# Editing a minibinder against calmodulin

The target is calmodulin: MADALTKEKREELREAFYMFDKDGDGRITASELGVVLKSMGHTPTDTELRDLIHEVDADGNGTIEFNEFLVMMSKRLSSDLEKQEYVDAFKAMDQNGDGVISASELRQVLKSMGENINDKDIGDMMKAADMDGDGKINYVEFIQMMKNR

The starting binder is: PSEKEKEKIKKFFKYLRLLILLIAITSFFVKGYIKIILRKNGGENEKEVKELLEKYEEKIMKFAEKLVKEFKERQ

Here is the predicted structure of the unmutated complex.
Amino acid sequence: MADALTKEKREELREAFYMFDKDGDGRITASELGVVLKSMGHTPTDTELRDLIHEVDADGNGTIEFNEFLVMMSKRLSSDLEKQEYVDAFKAMDQNGDGVISASELRQVLKSMGENINDKDIGDMMKAADMDGDGKINYVEFIQMMKNR
Amino acid sequence: PSEKEKEKIKKFFKYLRLLILLIAITSFFVKGYIKIILRKNGGENEKEVKELLEKYEEKIMKFAEKLVKEFKERQ
Repeated sequence: MADALTKEKREELREAFYMFDKDGDGRITASELGVVLKSMGHTPTDTELRDLIHEVDADGNGTIEFNEFLVMMSKRLSSDLEKQEYVDAFKAMDQNGDGVISASELRQVLKSMGENINDKDIGDMMKAADMDGDGKINYVEFIQMMKNR
Repeated sequence: PSEKEKEKIKKFFKYLRLLILLIAITSFFVKGYIKIILRKNGGENEKEVKELLEKYEEKIMKFAEKLVKEFKERQ
């Protein structure tokens, strides 16, 4: 059962769901999970894909609908597992491993998502992340960026 | 230029937040698959699951970035 989620968090999860649901039919299917695993270098069988969906335990209908997705994600977002995902994401962005994210690292991530950010805009983002003006984002500021931006 | 600049910055933060959620979702599914595979080979343990999942961190990040890029193209 999902814990109560804020309206803002629910809308973020809806957008993430839509990004995953490429066909726009309101469900994540075995085929879409297959695309994920193939991008990881795997060739899952149909049985493995059905087992994976069953792990989420979507009503047994063979797909993951938005409400089931909400239950799944609310457990992760309200638990210590959410902390690990933020740690993992921070590590992925902190390419040189020095415990902070530089403006250049942030620019590279945005560029990889198709956003061509210029020097002024990256500077404005760094300032909005409540930095002390050194041009870097530590873990605390990263978490604040995720919650308030 | 202030309102236009503010909207652009909010968009960049929005996409970063969505990227993190997509990484988490992708990681959850990859982890589930790893568990299924390990069960076939005589059982799973958390340490082995974690070690295998770490091998996919870069690919998970790349896949999540691709999802955001493709979503933007649909708009």

Every structure here is a computer prediction, as is every change in binding, and nothing has been measured.

1. Problem: Is K4->S + I23->R + K72->A a predicted upgrade over the starting binder? Binder K4 and I23 have no steady contacts, while K72 pairs with target E115 and hydrogen-bonds to the backbone of M113 and G114. Solution: Yes, it's a predicted upgrade, and it becomes the working design. S4 stays free and A72 only grazes the target, but R23 forms a salt bridge with target E85 and rests against D88 and A89. A positive charge in this acidic patch plausibly helps, though the edits aren't tested separately.

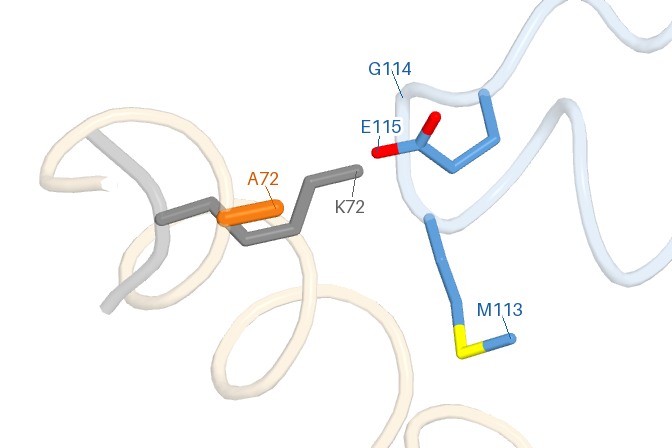
K72->A beside target M113, G114 and E115, with the old side chain gray, the new one orange and target residues blue. Throughout, dashed lines are the polar contacts of just the one model drawn; the text counts only contacts that most of the models share.

2. Problem: Does E5->A + L19->Y + G32->P reduce predicted affinity? Binder E5 pairs with target K120, L19 lies against M113, and G32 just brushes L52. Solution: Yes, it reduces it sharply in the model. A5 trades the salt bridge for contact with target D124, Y19 finds no steady partner, and P32 meets L52. The lost contacts may matter, as may proline's tendency to disrupt a helix.

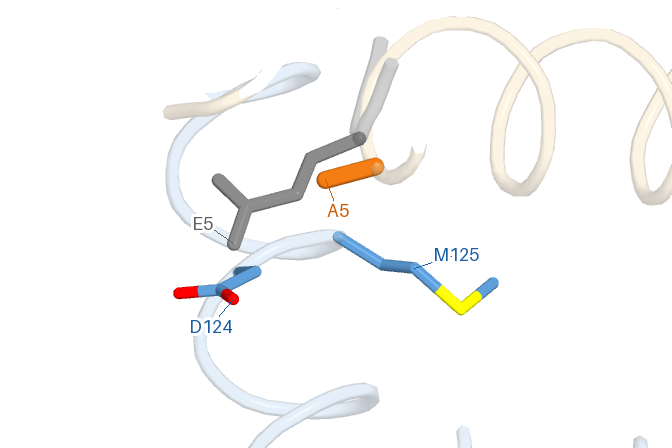
E5->A near target D124 and M125, with the old binder laid onto the new pose.

3. Problem: Is K8->R + F28->Q + Y56->K predicted to bind better, worse or the same as the working design? Binder K8 pairs with target D121, F28 touches V56, M72 and R76, and Y56 touches M40 and H42. Solution: About the same, by prediction. R8 keeps the salt bridge, Q28 hydrogen-bonds to target R76, and K56 to the backbone of M40. These polar bonds may offset the lost rings. The edits aren't kept.

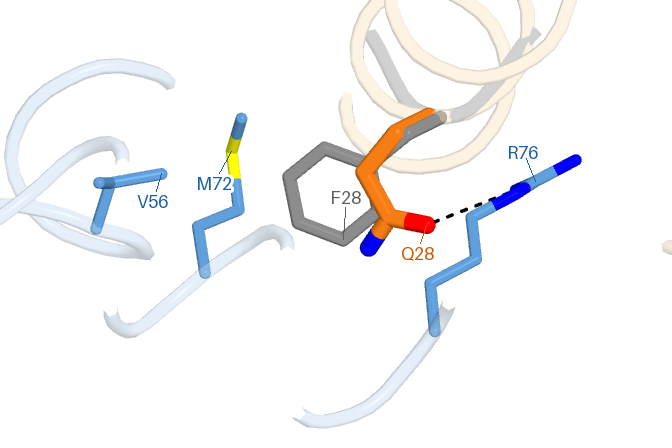
F28->Q with target V56, M72 and R76.

4. Problem: Is E5->D + E57->R + K59->Y a predicted upgrade? Binder E5 pairs with target K120, E57 touches A92, and K59 hydrogen-bonds to the backbone of M40. Solution: No, it's a large predicted downgrade. R57 gains a salt bridge with target D88, but Y59 loses the backbone bond, and the shorter D5 sits by the acidic D121 and D124 instead of K120. Repulsion there is a likely contributor.

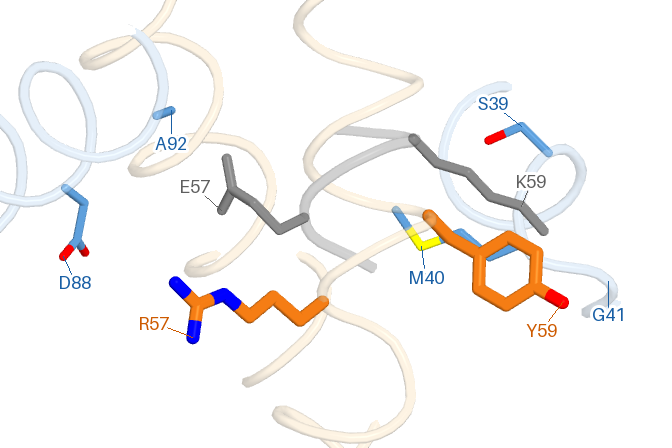
K59->Y and E57->R with target M40, D88 and A92.

5. Problem: Does F12->K + L22->F + I25->L reduce predicted affinity? Binder F12 nestles among target L110, E115, I117, D121 and M125. Binder L22 touches target A16, M19 and F20, and I25 touches F20, F69 and M73. Solution: Yes, predicted affinity falls. K12 pairs with target E115 but leaves L110 and I117, F22 loses F20, and L25 keeps the same neighbors. A charged chain is probably a poor substitute for a ring in a partly greasy pocket.

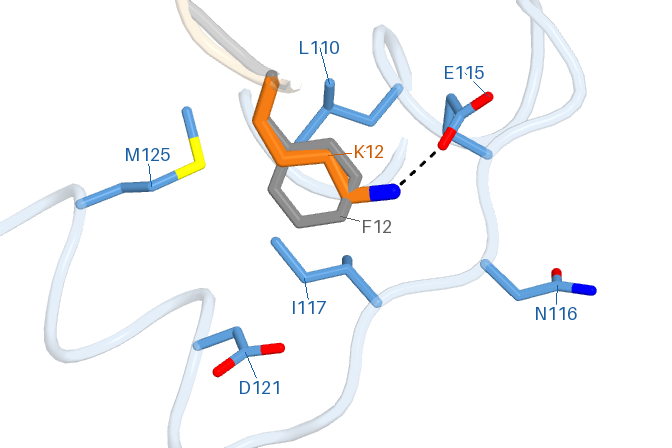
F12->K among target L110, E115, I117 and M125.

6. Problem: Is K14->Q + F28->Y + L67->R predicted to be better, worse or the same? Binder K14 pairs with target E15, F28 touches V56, M72 and R76, and L67 touches F20. Solution: About the same in the model, so the working design stands. Q14 gives up the salt bridge and Y28 keeps the ring's contacts. R67 hydrogen-bonds to the backbone of target M19 but sits near the positive K22. These positions seem fairly forgiving.

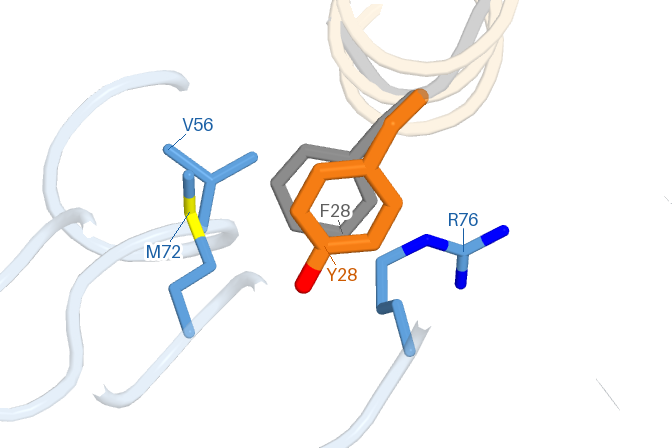
F28->Y with target V56, M72 and R76.

7. Problem: Is F13->L + I25->L + Y33->L a predicted upgrade? Binder F13 touches target M125, A128, M145 and R149, I25 touches F20, F69 and M73, and Y33 lies along L37, H42, P44 and E48. Solution: No, it's a steep predicted downgrade. The binder can't be placed reliably, so there are no new contacts to read. Leucine may be too small to stand in for these well-surrounded rings.

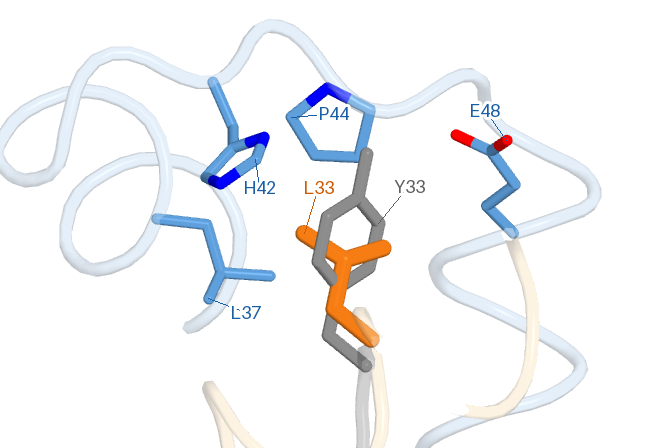
Y33->L with target L37, H42, P44 and E48.

8. Problem: Does F12->Y + A24->Y + E57->F reduce predicted affinity? Binder F12 fills the pocket by target L110, I117 and M125, A24 touches E85, and E57 touches A92. Solution: No, predicted affinity stays about level. Y12 keeps the pocket contacts, Y24 extends to target M73 and R76, and F57 to D88 and K91. The contacts don't explain why the extra packing earns nothing. The mutant is set aside.

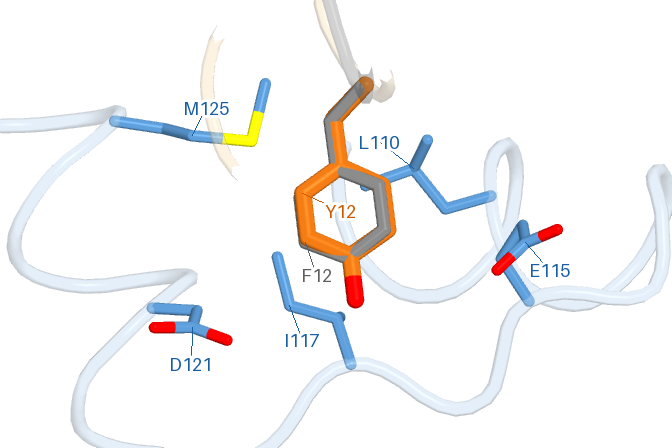
F12->Y among target L110, E115, I117, D121 and M125.

9. Problem: Is L16->V + F29->A + E65->P predicted to be better, worse or the same? Binder L16 touches target L106 and L110, F29 sits among F20, L33, V56 and I64, and E65 touches S112 and M113. Solution: Much worse by prediction, with no dependable model of the complex. The smaller side chains could leave hydrophobic pockets unfilled, and proline could distort the second helix.

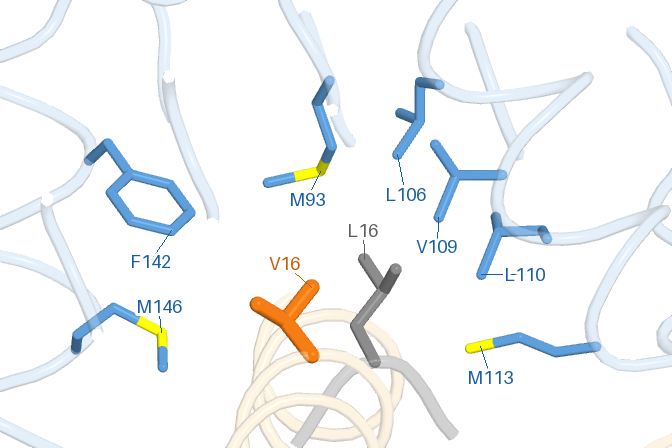
L16->V near target L106, V109 and L110.

10. Problem: Is I20->V + E48->N + V68->A a predicted upgrade? Binder I20 touches target Y86, A89, F142 and M146, and V68 touches M113. The binder's E48 has no steady partner. Solution: No, it's a predicted sideways move and isn't kept. V20 loses only target F142, A68 still reaches M113, and N48 stays free. Modest trimming seems tolerable at these sites.

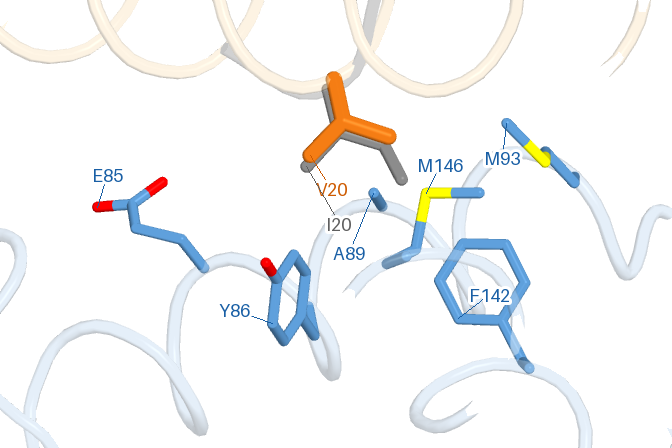
I20->V with target Y86, A89, F142 and M146.

11. Problem: Does L18->Q + E57->D + V68->I reduce predicted affinity? Binder L18 touches target M19, E57 touches A92, and V68 touches M113. Solution: No, the prediction hardly moves, and neither does the working design. Q18 hydrogen-bonds to target E15, D57 loses contact, and I68 stays on M113. The new polar bond may make up for the lost packing.

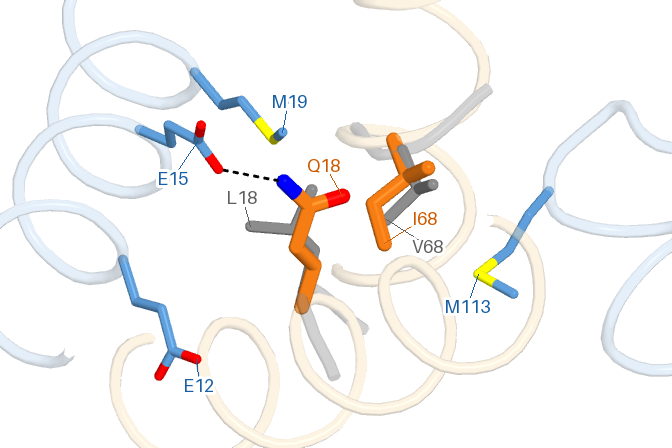
L18->Q and V68->I with target E15, M19 and M113.

12. Problem: Is K8->V + R17->Y + I25->W predicted to be better, worse or the same? Binder K8 pairs with target D121, R17 pairs with E12 and hydrogen-bonds to the backbone of R149, and I25 touches F20, F69 and M73. Solution: Far worse in the model. V8 and Y17 can't form the old salt bridges, and W25 pushes on to target I28. Lost charge pairing and a crowded pocket are both plausible causes.

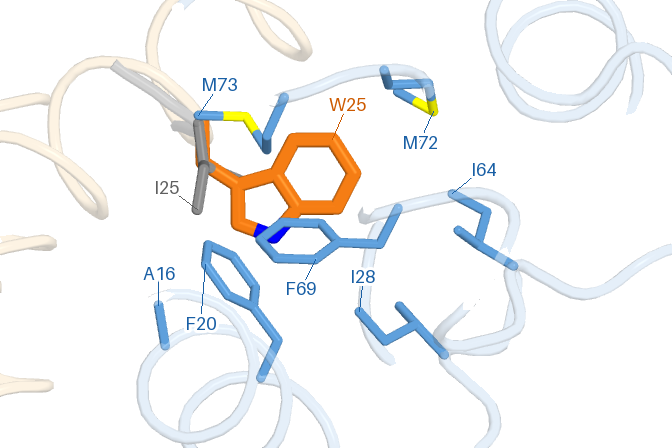
I25->W among target F20, I28, F69 and M73.

13. Problem: Is G32->I + K59->E + E70->Q a predicted upgrade? Binder G32 brushes target L52, K59 hydrogen-bonds to the backbone of M40, and E70 pairs with K22. Solution: No, it's a predicted downgrade. I32 gains packing against target L52 and E55, but the backbone bond and salt bridge disappear, and binder Y56 and F63 slip off target M40. Loosening around that methionine may be the cost.

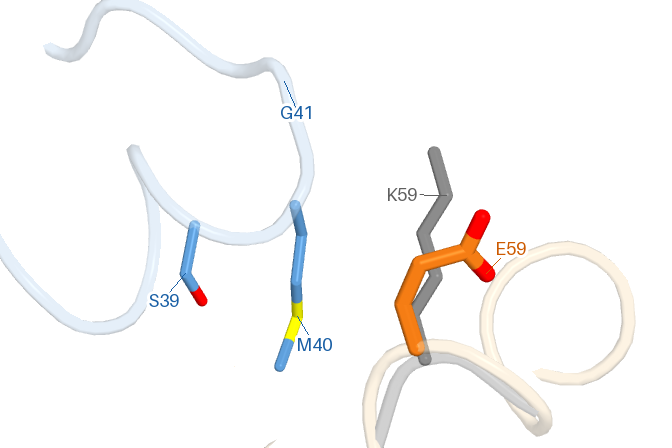
K59->E beside target S39, M40 and G41.

14. Problem: Does I20->Y + Y33->S + F71->V reduce predicted affinity? Binder I20 touches target Y86, A89, F142 and M146, Y33 touches L37, H42, P44 and E48, and F71 touches M19. Solution: Yes, the predicted drop is large. Y20 retains only target A89 and S33 only H42, while V71 stays on M19. Tyrosine is probably too bulky for the first site and serine too small for the second.

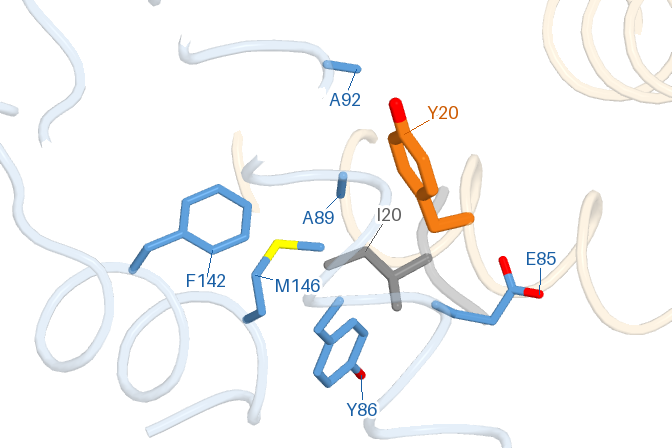
I20->Y with target Y86, A89, F142 and M146.

15. Problem: Is R17->E + F63->Q + V68->L predicted to be better, worse or the same? Binder R17 engages target E12, M146 and R149, F63 covers V36, S39 and M40, and V68 touches M113. Solution: Much worse by prediction, and the binder's placement becomes uncertain. Reversing the charge next to target E12 is a natural suspect, as is losing the ring at binder position 63.

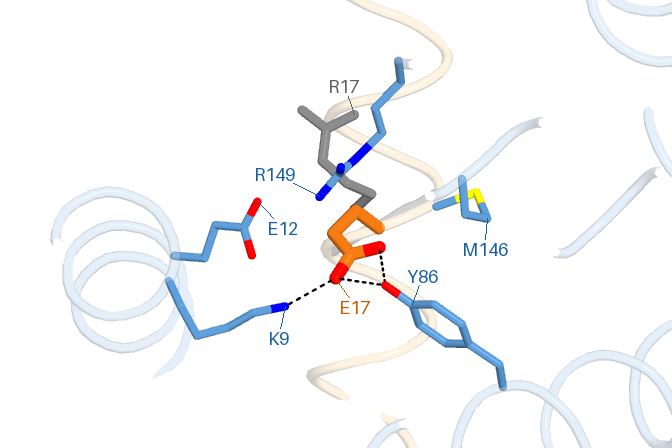
R17->E near target E12, M146 and R149.

16. Problem: Is E5->H + F12->M + L67->Y a predicted upgrade? Binder E5 pairs with target K120, F12 fills the pocket by L110, I117 and M125, and L67 touches F20. Solution: No, it's a predicted downgrade. H5 swaps the salt bridge for hydrogen bonds to target D121 and D124, M12 loses I117 and D121, and Y67 shifts to M19 and K22. As with lysine, the pocket at binder position 12 may miss its ring.

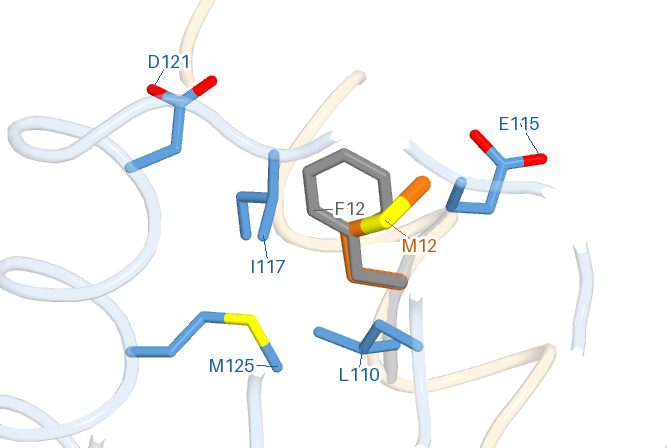
F12->M among target L110, I117, D121 and M125.

17. Problem: Does R17->L + L19->I + Y33->E reduce predicted affinity? Binder R17 pairs with target E12, L19 touches M113, and Y33 lies along L37, H42, P44 and E48. Solution: Yes, predicted affinity falls steeply, and no trustworthy arrangement emerges. Leucine can't make the salt bridge, and glutamate would put a negative charge near target E48. Earlier mutants at all three positions also fare badly, so the blame can't be narrowed.

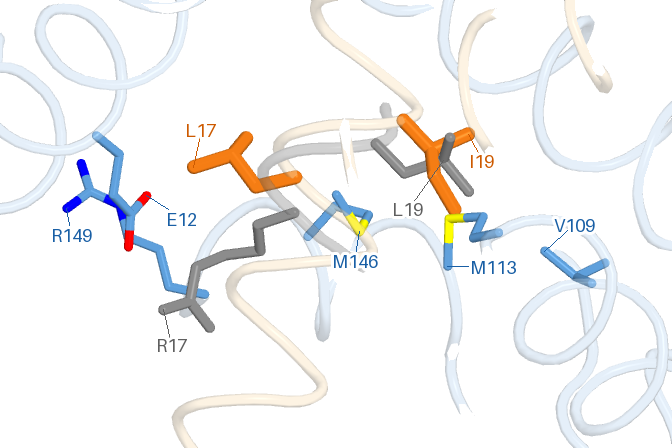
R17->L and L19->I with target E12, M113 and M146.

18. Problem: Is F12->Y + I25->T + F28->E predicted to be better, worse or the same? Binder F12 fills the pocket by target L110, I117 and M125, I25 touches F20, F69 and M73, and F28 touches V56, M72 and R76. Solution: Better, by prediction, and it becomes the working design. Y12 keeps the pocket contacts, T25 stays on target F20 and F69, and E28 forms a salt bridge with R76 while still touching M72. That bridge is a plausible source of the gain, since neutral glutamine and tyrosine there come in mutants with no gain, but no edit is isolated.

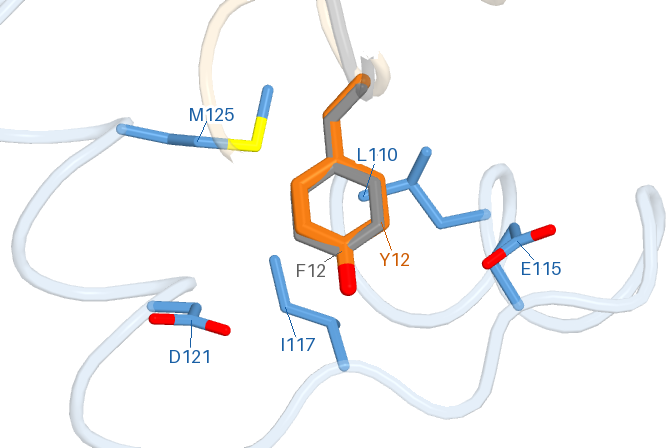
F12->Y with target L110, E115, I117, D121 and M125.

The best design overall carries K4->S + F12->Y + I23->R + I25->T + F28->E + K72->A. It is predicted to bind far better than the start, with a confidently modelled interface.

Its sequence is: PSESEKEKIKKYFKYLRLLILLRATTSEFVKGYIKIILRKNGGENEKEVKELLEKYEEKIMKFAEKLVKEFAERQ

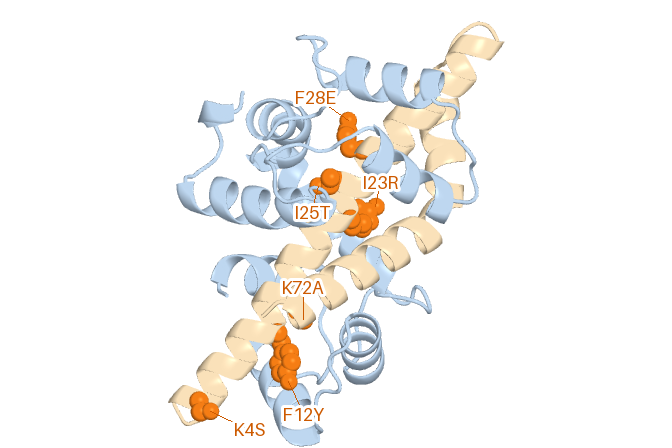
The whole final complex, with calmodulin pale blue, the binder pale orange and side chains that differ from the start as orange spheres.

So what does calmodulin want? Every mutant combines edits, so these preferences are inferences. The predictions favor a long helix that fills the target's hydrophobic pockets, with aromatic rings at binder positions 12, 13, 29 and 33 and aliphatic side chains at 16, 19, 20 and 22. Position 12 accepts phenylalanine or tyrosine, position 20 isoleucine or valine, and position 25 the compact, branched isoleucine or threonine. On the second helix, binder K59 and F63 hold the region around target M40.

Around that core, the predictions favor matched charges: binder E5 with target K120, a positive residue at binder position 8 with target D121, binder R17 with target E12, binder R23 with target E85, and binder E28 with target R76. They disfavor replacing binder E5, R17 or Y33, shrinking the well-packed rings, forcing bulky aromatics into positions 20 or 25, and putting proline inside either helix.